Our target is a protein from the Rhizobium/Agrobacterium group annotated as cytochrome b, possibly a single domain of it.

Its sequence is: METVVYGFQISPDFDDEFVFAATQERCQEECVQHRNDILTSSDQYGAHNPLGAMAIYRFTLKSLSTNELLTVLNDEHLDLLKNAVVERKLVAVVAE

We begin with an 83-residue minibinder: SKKPTRFVNIDDLKDWLEEVKKGADKEERSKLKRRLARAVKWLEEVVDRDAKRDGKDEDAEDIEEDEKEILKLIKKLKKAINQ

Predicted starting complex, target first:
Amino acid sequence: METVVYGFQISPDFDDEFVFAATQERCQEECVQHRNDILTSSDQYGAHNPLGAMAIYRFTLKSLSTNELLTVLNDEHLDLLKNAVVERKLVAVVAE
Amino acid sequence: SKKPTRFVNIDDLKDWLEEVKKGADKEERSKLKRRLARAVKWLEEVVDRDAKRDGKDEDAEDIEEDEKEILKLIKKLKKAINQ
Repeated sequence: METVVYGFQISPDFDDEFVFAATQERCQEECVQHRNDILTSSDQYGAHNPLGAMAIYRFTLKSLSTNELLTVLNDEHLDLLKNAVVERKLVAVVAE
Repeated sequence: SKKPTRFVNIDDLKDWLEEVKKGADKEERSKLKRRLARAVKWLEEVVDRDAKRDGKDEDAEDIEEDEKEILKLIKKLKKAINQ
């Protein structure tokens, strides 16, 4: 049984951290709000130094067994996303 | 000064590409080509970051397949823009 979630990059500079939502529309709304928060809390971004584009992905996740979940929870070198994702697709880009 | 953040759905890009190829009138083609050009810039930024991240993980061929599809899309978009 597979589950679909959507995630956006939390920063254009850090490519392995995501915020997730249940639908693409909600994920895009959260990404837009997150970008607005960055732009209002920092003065380093503007016409001369634009905030880079952020990807929105569709993640297809497999169900984890109890043993798989315990492995992810107990292993500092593994994370849930790496162990559960069976497919990742770029579905949108948020910019400007 | 707050500006609306722009986003581009990949499926919409495919639709716009088909409109350019099917010969929308001159005015509409020019507008579509400009939109496509901006989307290409943003896609290339994302693909470059993904290539650095994915090379570290040595991970699933499903991720490689998506990147391959996006690179093909970028090539088609550039061709349509330059027609």

The site centres on the target's last strand, from Val86 to Ala95, with Ala53, Ala55, Tyr57 and the loop around Pro12 nearby. The binder lays its own strand alongside, and its second and third helices meet the neighbouring surface.

All the structures and binding effects we will see are computed, not measured. Each variant is made from the best design so far, the parent, and compared with it. Replacements are always in the binder, and the partners named for them belong to the target.

## Position 50

We start with Asp50→Glu in the second helix, where the aspartate hydrogen-bonds to Tyr57 and forms a salt bridge with Arg88. The replacement is predicted to boost binding, and this becomes the parent. Glutamate keeps both interactions, while the binder's Glu45 settles against the target's Ala53. Extra reach might help, but such similar contacts do not really explain the gain.

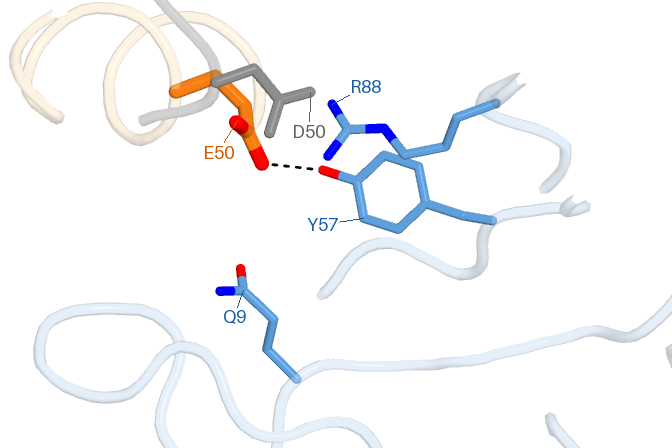
Asp50→Glu beside Gln9, Tyr57 and Arg88, with the old side chain gray, the new one orange and target residues blue. The close-ups each come from a single predicted structure, whose polar contacts are dashed; the text follows the consensus of the predictions, so the two can differ.

## Positions 62 and 66

Next come Asp62→His and Asp66→Tyr in the third helix. Asp62 grazes Val86, Glu87 and Arg88; Asp66 rests against Lys89 and hydrogen-bonds to the Leu90 backbone. Predicted affinity is far lower, so the parent stays. His62 finds no lasting partner. Tyr66 keeps the old contacts and also leans on Leu90, but the binder's Ile10 loses Leu90, and its Trp42 and Glu45 lose Ala53. The bulky ring may unseat the binder, though either replacement could be responsible.

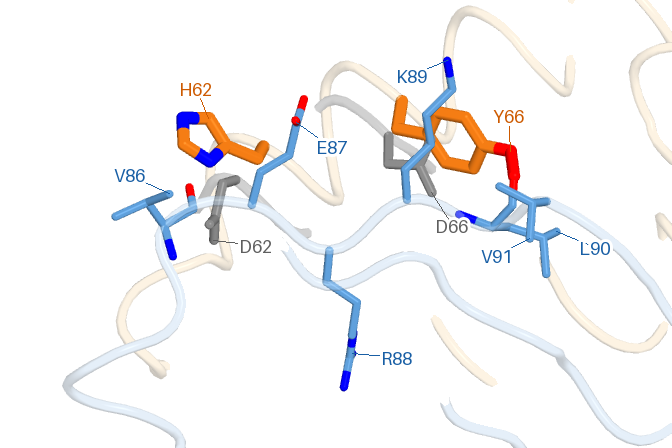
Asp62→His and Asp66→Tyr along the target's Val86 to Val91.

## Position 46

Val46→Leu changes a second-helix residue nestled among Ala53, Ala55, Leu90 and Val93. The variant is predicted to bind worse and is dropped. Leucine keeps the other partners but loses Ala53, as does the binder's Glu45. Valine branches right beside the backbone and leucine farther out, so this hydrophobic patch is probably sensitive to shape.

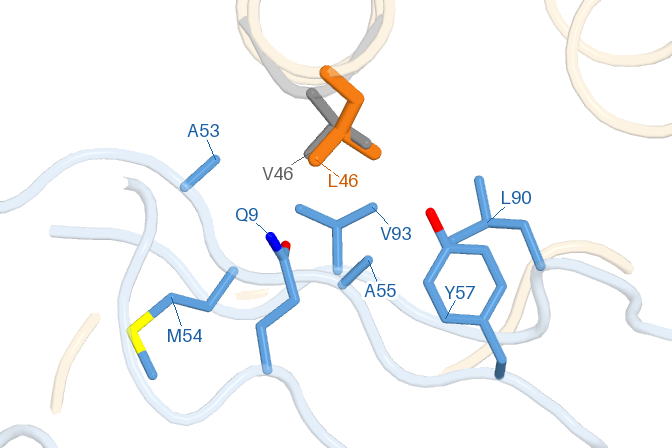
Val46→Leu among Ala53, Ala55, Leu90 and Val93.

## Positions 45 and 66

Now take Glu45→Asn with Asp66→Arg. Glu45 touches Ala53 and hydrogen-bonds to its backbone, while Asp66 holds Lys89 and the Leu90 backbone. This pair ranks far lower and is discarded. No reliable bound arrangement emerges, so we cannot read new contacts. Placing arginine near the target's positive Arg88 and Lys89 is a plausible problem, but so is shortening residue 45.

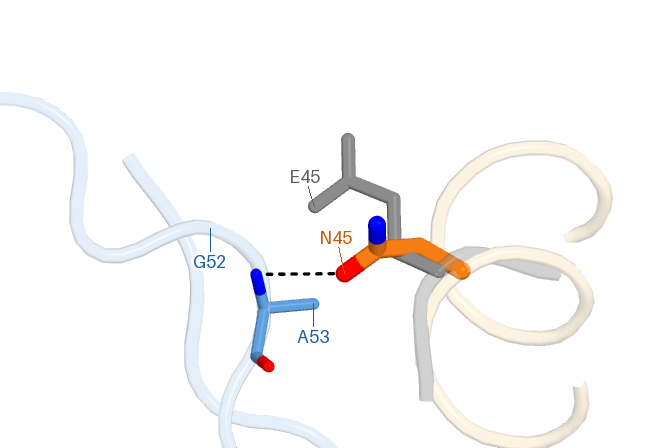
Glu45→Asn near the target's Gly52 and Ala53.

## Positions 3 and 7

Lys3→His alters a loop residue with no regular partner, and Phe7→Val a strand residue lying against Gln28 and Val94. The predicted effect is positive, and both enter the parent. His3 touches Glu96, Val7 keeps the phenylalanine's partners, and the binder's Thr5 gains a hydrogen bond to Asn36. Valine suits strands, which may help, but we cannot divide the credit.

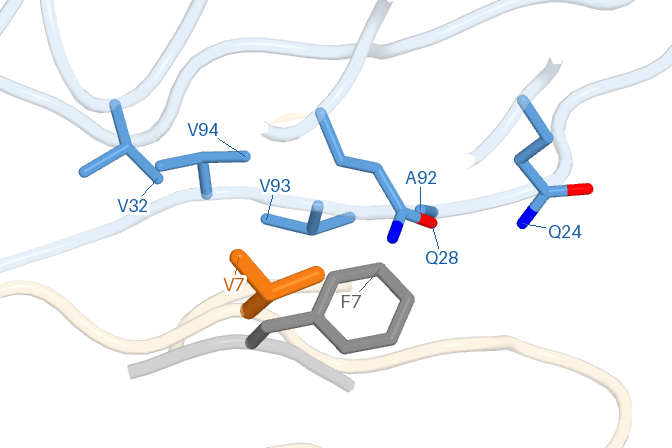
Phe7→Val with Gln28, Val32 and Val94 nearby.

## Position 59

Asp59→Asn removes a charge from a loop residue that has no persistent target contact. Predicted affinity is about the same, and the parent stands. Asparagine only brushes Val85, so this position is probably too peripheral for its charge to matter much.

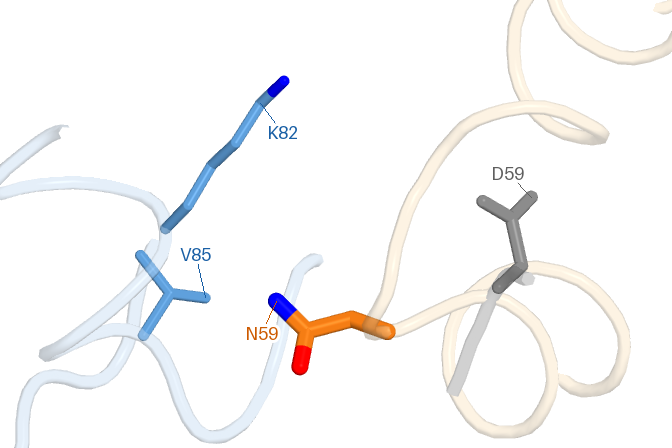
Asp59→Asn near the target's Lys82 and Val85.

## Positions 8 and 38

Here we have Val8→Ser and Arg38→Met. Val8 pairs backbone to backbone with Val93; Arg38, in the second helix, just reaches Glu96. The variant ranks about level and is not kept. Ser8 preserves the pairing and Met38 still grazes Glu96. Strand pairing uses main-chain atoms, which likely explains why a small polar side chain is tolerated.

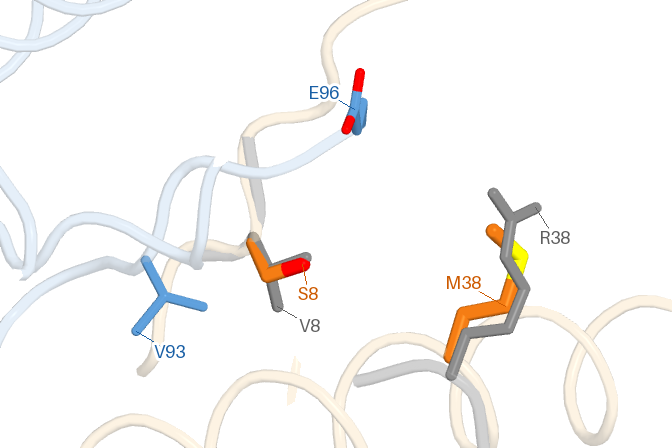
Val8→Ser and Arg38→Met beside Val93 and Glu96.

## Position 62

Consider Asp62→Pro. In the current parent, the aspartate touches Glu87 and hydrogen-bonds to the Arg88 backbone. Predicted binding hardly moves, so aspartate stays. Proline gives up those contacts and rests on Val86, while the binder's Asp66 gains contact with Arg88. The hydrogen bond from position 62 appears dispensable.

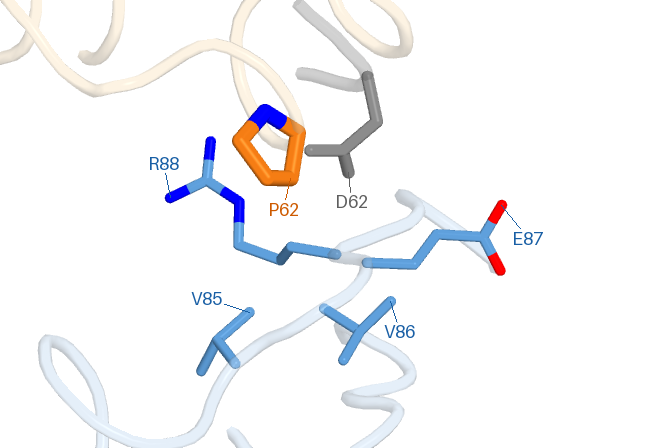
Asp62→Pro alongside Val85, Val86, Glu87 and Arg88.

## Position 6

Arg6→Gln changes a strand residue whose backbone pairs with Ala95. The predicted effect is neutral, and we keep the parent. Glutamine pairs in the same way, suggesting that the main chain does the work here.

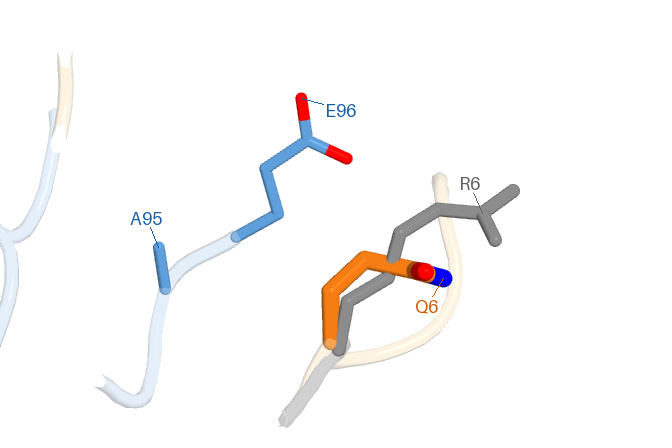
Arg6→Gln next to the target's Ala95 and Glu96.

## Position 2

Near the binder's amino terminus, Lys2→Asn replaces a residue in fleeting contact with Asp43. The variant is predicted to bind about as well and is set aside. Asparagine has no consistent partner, and the faint lysine contact was presumably worth little.

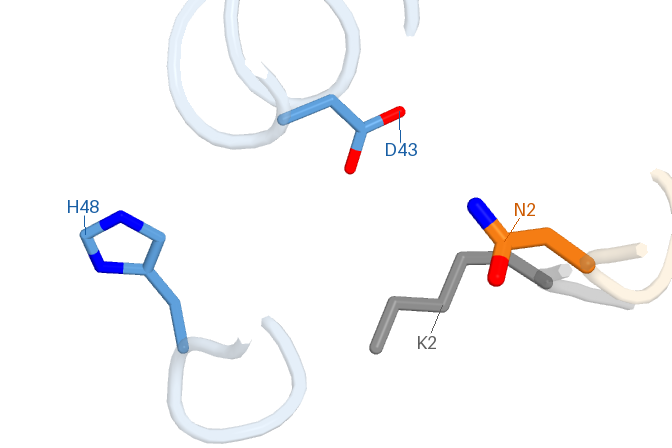
Lys2→Asn near the target's Asp43 and His48.

## Positions 38 and 45

We turn to Arg38→Gln and Glu45→Arg. Arg38 skims Glu96, and Glu45 lies against Ala53, bonded to its backbone. Together they are predicted to diminish binding, and neither is kept. Both new residues lack stable contacts, and the binder's Val46 also loses Ala53. Since methionine was tolerated at 38, suspicion falls on 45, where arginine cannot accept a hydrogen bond as glutamate can. That remains an inference.

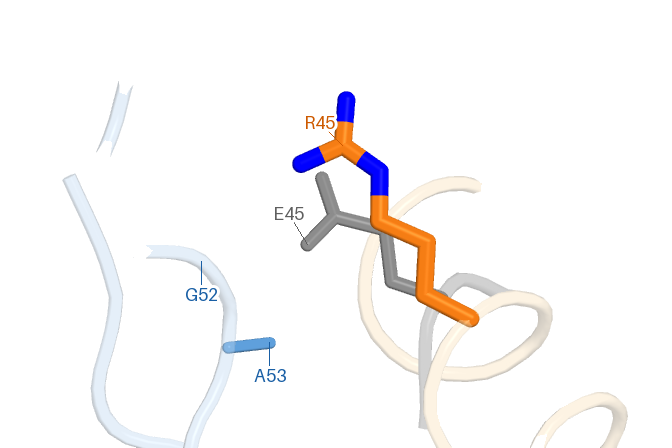
Glu45→Arg beside the target's Gly52 and Ala53.

## Position 10

Ile10→Gly removes a first-helix side chain that sits against Leu90 and Val91, at a residue whose backbone also pairs with Val91. The predicted effect is strongly negative, so isoleucine stays. Glycine retains only a faint touch on Val91, and the binder's Glu45 and Val46 both lose Ala53. The side chain probably anchors this end of the pairing, and glycine's flexibility may loosen it further.

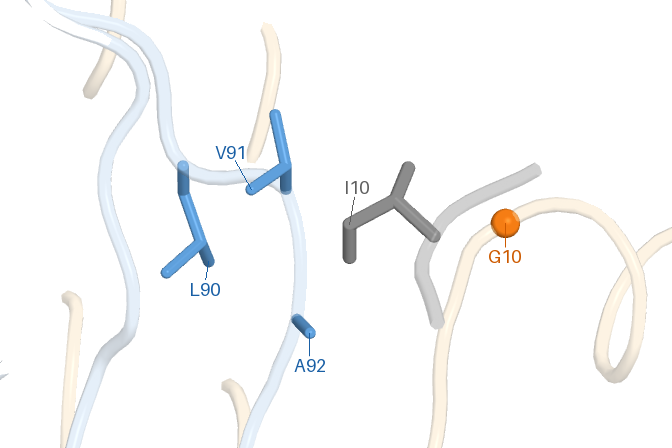
Ile10→Gly facing Leu90, Val91 and Ala92.

## Positions 10 and 49

Ile10→Val revisits that contact with Leu90 and Val91, alongside Arg49→Glu. Arg49, in the second helix, touches Pro12 and hydrogen-bonds to Gln9 and the backbones of Pro12 and Ala53. Predicted affinity is essentially unchanged, and the parent remains. Val10 keeps isoleucine's contacts, so a smaller branched side chain seems sufficient. Glu49 merely grazes Pro12, but the binder's Arg53 picks up bonds to Gln9 and Tyr57, perhaps compensating.

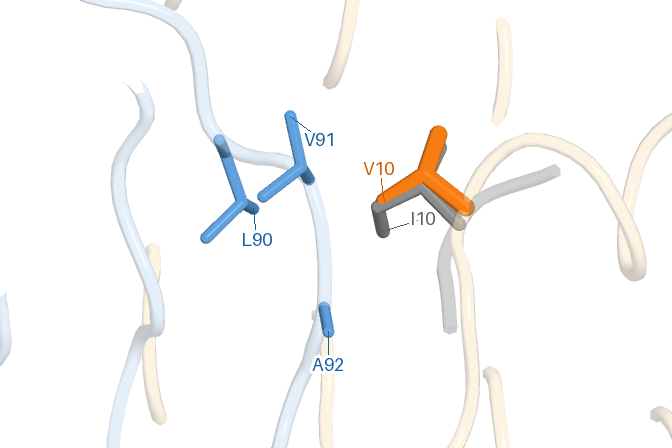
Ile10→Val facing Leu90, Val91 and Ala92.

## Positions 7 and 49

Now Val7→Trp enlarges the residue against Gln28 and Val94, while Arg49→Gln changes the partner of Gln9, Pro12 and Ala53. The variant ranks much like the parent and is passed over. Tryptophan keeps valine's partners, so there appears to be room here, with no evident reward for filling it. Gln49 still touches Pro12 and bonds to the Ala53 backbone, and the binder's Arg53 again takes over Gln9.

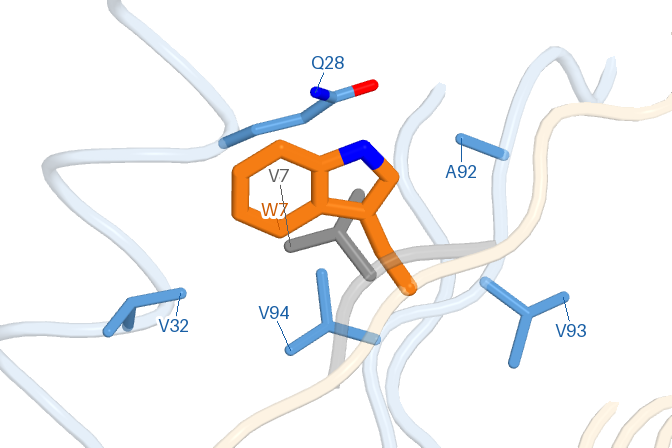
Val7→Trp with Gln28, Val32 and Val94 around it.

## Positions 6 and 62

Arg6→Glu reverses a charge at the residue paired with Ala95. Asp62→Glu lengthens the residue that meets Glu87 and the Arg88 backbone. There is little change in predicted binding, and neither is adopted. Glu6 maintains the pairing. Glu62 touches Glu87, bringing like charges together without evident cost, possibly because water screens them at this edge.

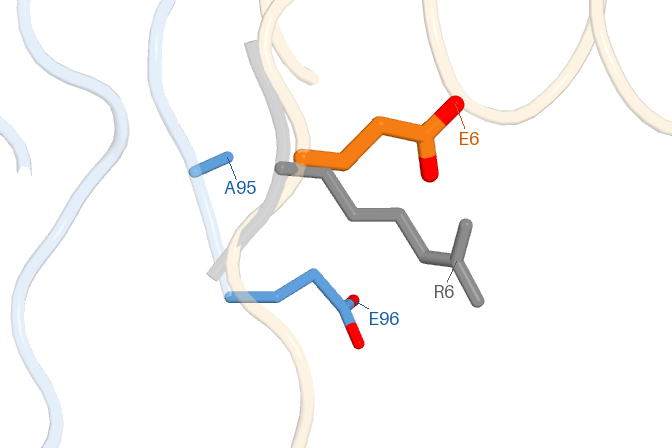
Arg6→Glu next to Ala95 and Glu96.

## Positions 49 and 63

Arg49→Lys again alters the link to Gln9, Pro12 and Ala53, and Ile63→Leu changes a third-helix residue resting on Arg88. The predicted effect is negligible, leaving the parent in place. Lysine retains just the bond to the Pro12 backbone, and leucine still rests on Arg88. Arginine's network at 49 looks elaborate, but it seems to be expendable.

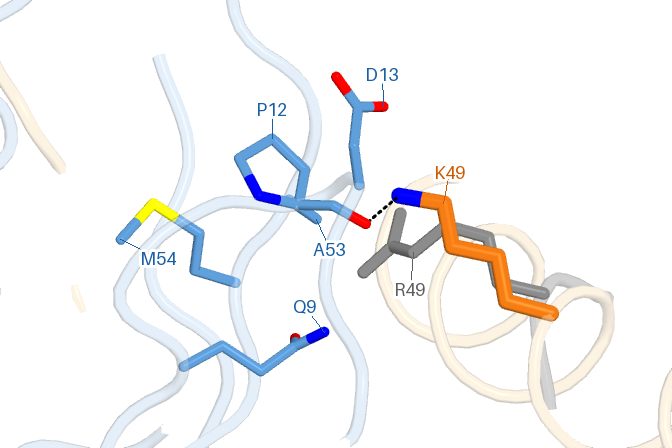
Arg49→Lys near Gln9, Pro12, Asp13 and Ala53.

## Positions 2 and 50

Lys2→Arg changes the residue skimming Asp43. Glu50→Asp restores the original at a position that bonds to Tyr57 and Arg88 and sits near the like-charged Asp15. The pair is predicted to bind about equally well and is not carried forward. Arg2 touches Leu39 and forms a salt bridge with Asp43, while Asp50 still holds Tyr57 and Arg88. The new contacts may offset a loss at 50, or glutamate's advantage may depend on its surroundings.

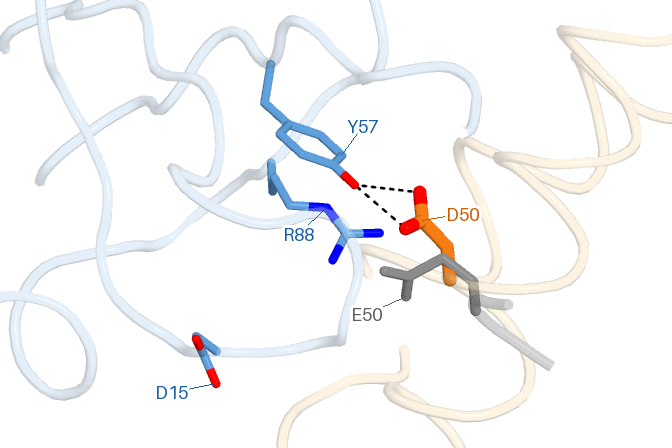
Glu50→Asp among Asp15, Tyr57 and Arg88.

## Positions 40 and 46

Val40→Ala and Val46→Ile both fall in the second helix. Val40 has no regular target partner; Val46, in this parent, touches Ala53, Ala55 and Leu90. Predicted affinity is higher, and both are kept. Ala40 stays clear of the target. Ile46 holds Ala53 and Ala55 and trades Leu90 for Val93, which the binder's Trp42 now also meets. Unlike leucine, isoleucine adds a carbon while preserving valine's branching, which may suit the patch. Alanine favors helices, however, and could share the credit.

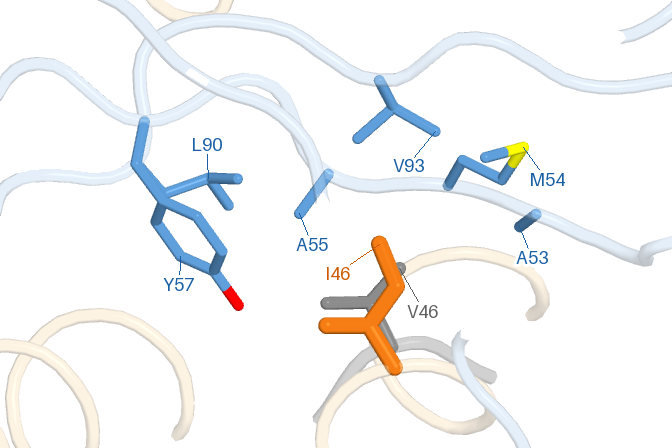
Val46→Ile among Ala53, Ala55, Leu90 and Val93.

## What the target wants

That variant is the best overall, carrying Lys3→His, Phe7→Val, Val40→Ala, Val46→Ile and Asp50→Glu. It is predicted to bind far better than the starting design, with a confidently modelled interface.

Its sequence is: SKHPTRVVNIDDLKDWLEEVKKGADKEERSKLKRRLARAAKWLEEIVDREAKRDGKDEDAEDIEEDEKEILKLIKKLKKAINQ

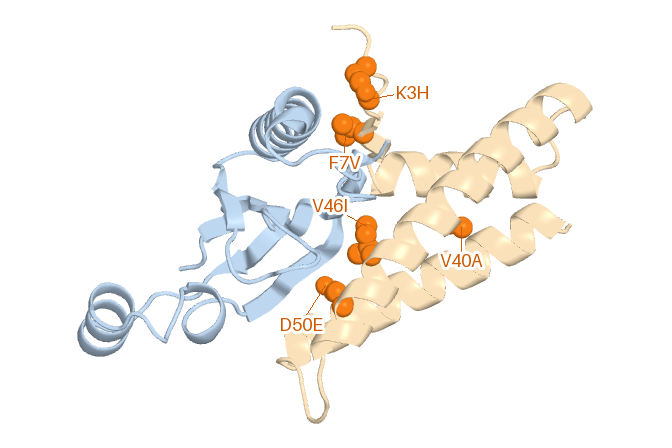
The final complex, with the target pale blue, the binder pale orange and side chains that differ from the start as orange spheres.

The predictions favor a binder whose residues 6, 8 and 10 pair through their backbones with the target's Ala95, Val93 and Val91. Side chains at 6 and 8 can vary, and 7 accepts small or large hydrophobic ones. Position 10 wants a branched hydrophobic residue, isoleucine or valine, against Leu90 and Val91.

In the binder's second helix, they favor isoleucine or valine at 46, over Ala53 and Ala55, and an acid at 50, perhaps preferably glutamate, for Tyr57 and Arg88. Glu45 and Asp66, which bond to the target's backbone, look worth keeping, though neither was changed alone. The binder's Trp42 and Ile70 supply further hydrophobic contact but were never varied, while its positions 2, 49 and 59 appear permissive.

The predictions argue against glycine at 10 and leucine at 46, and, less certainly, against asparagine or arginine at 45 and tyrosine or arginine at 66. Every lower-ranked variant with a readable structure lost some contact with the target's Ala53, so a close fit there appears worth protecting.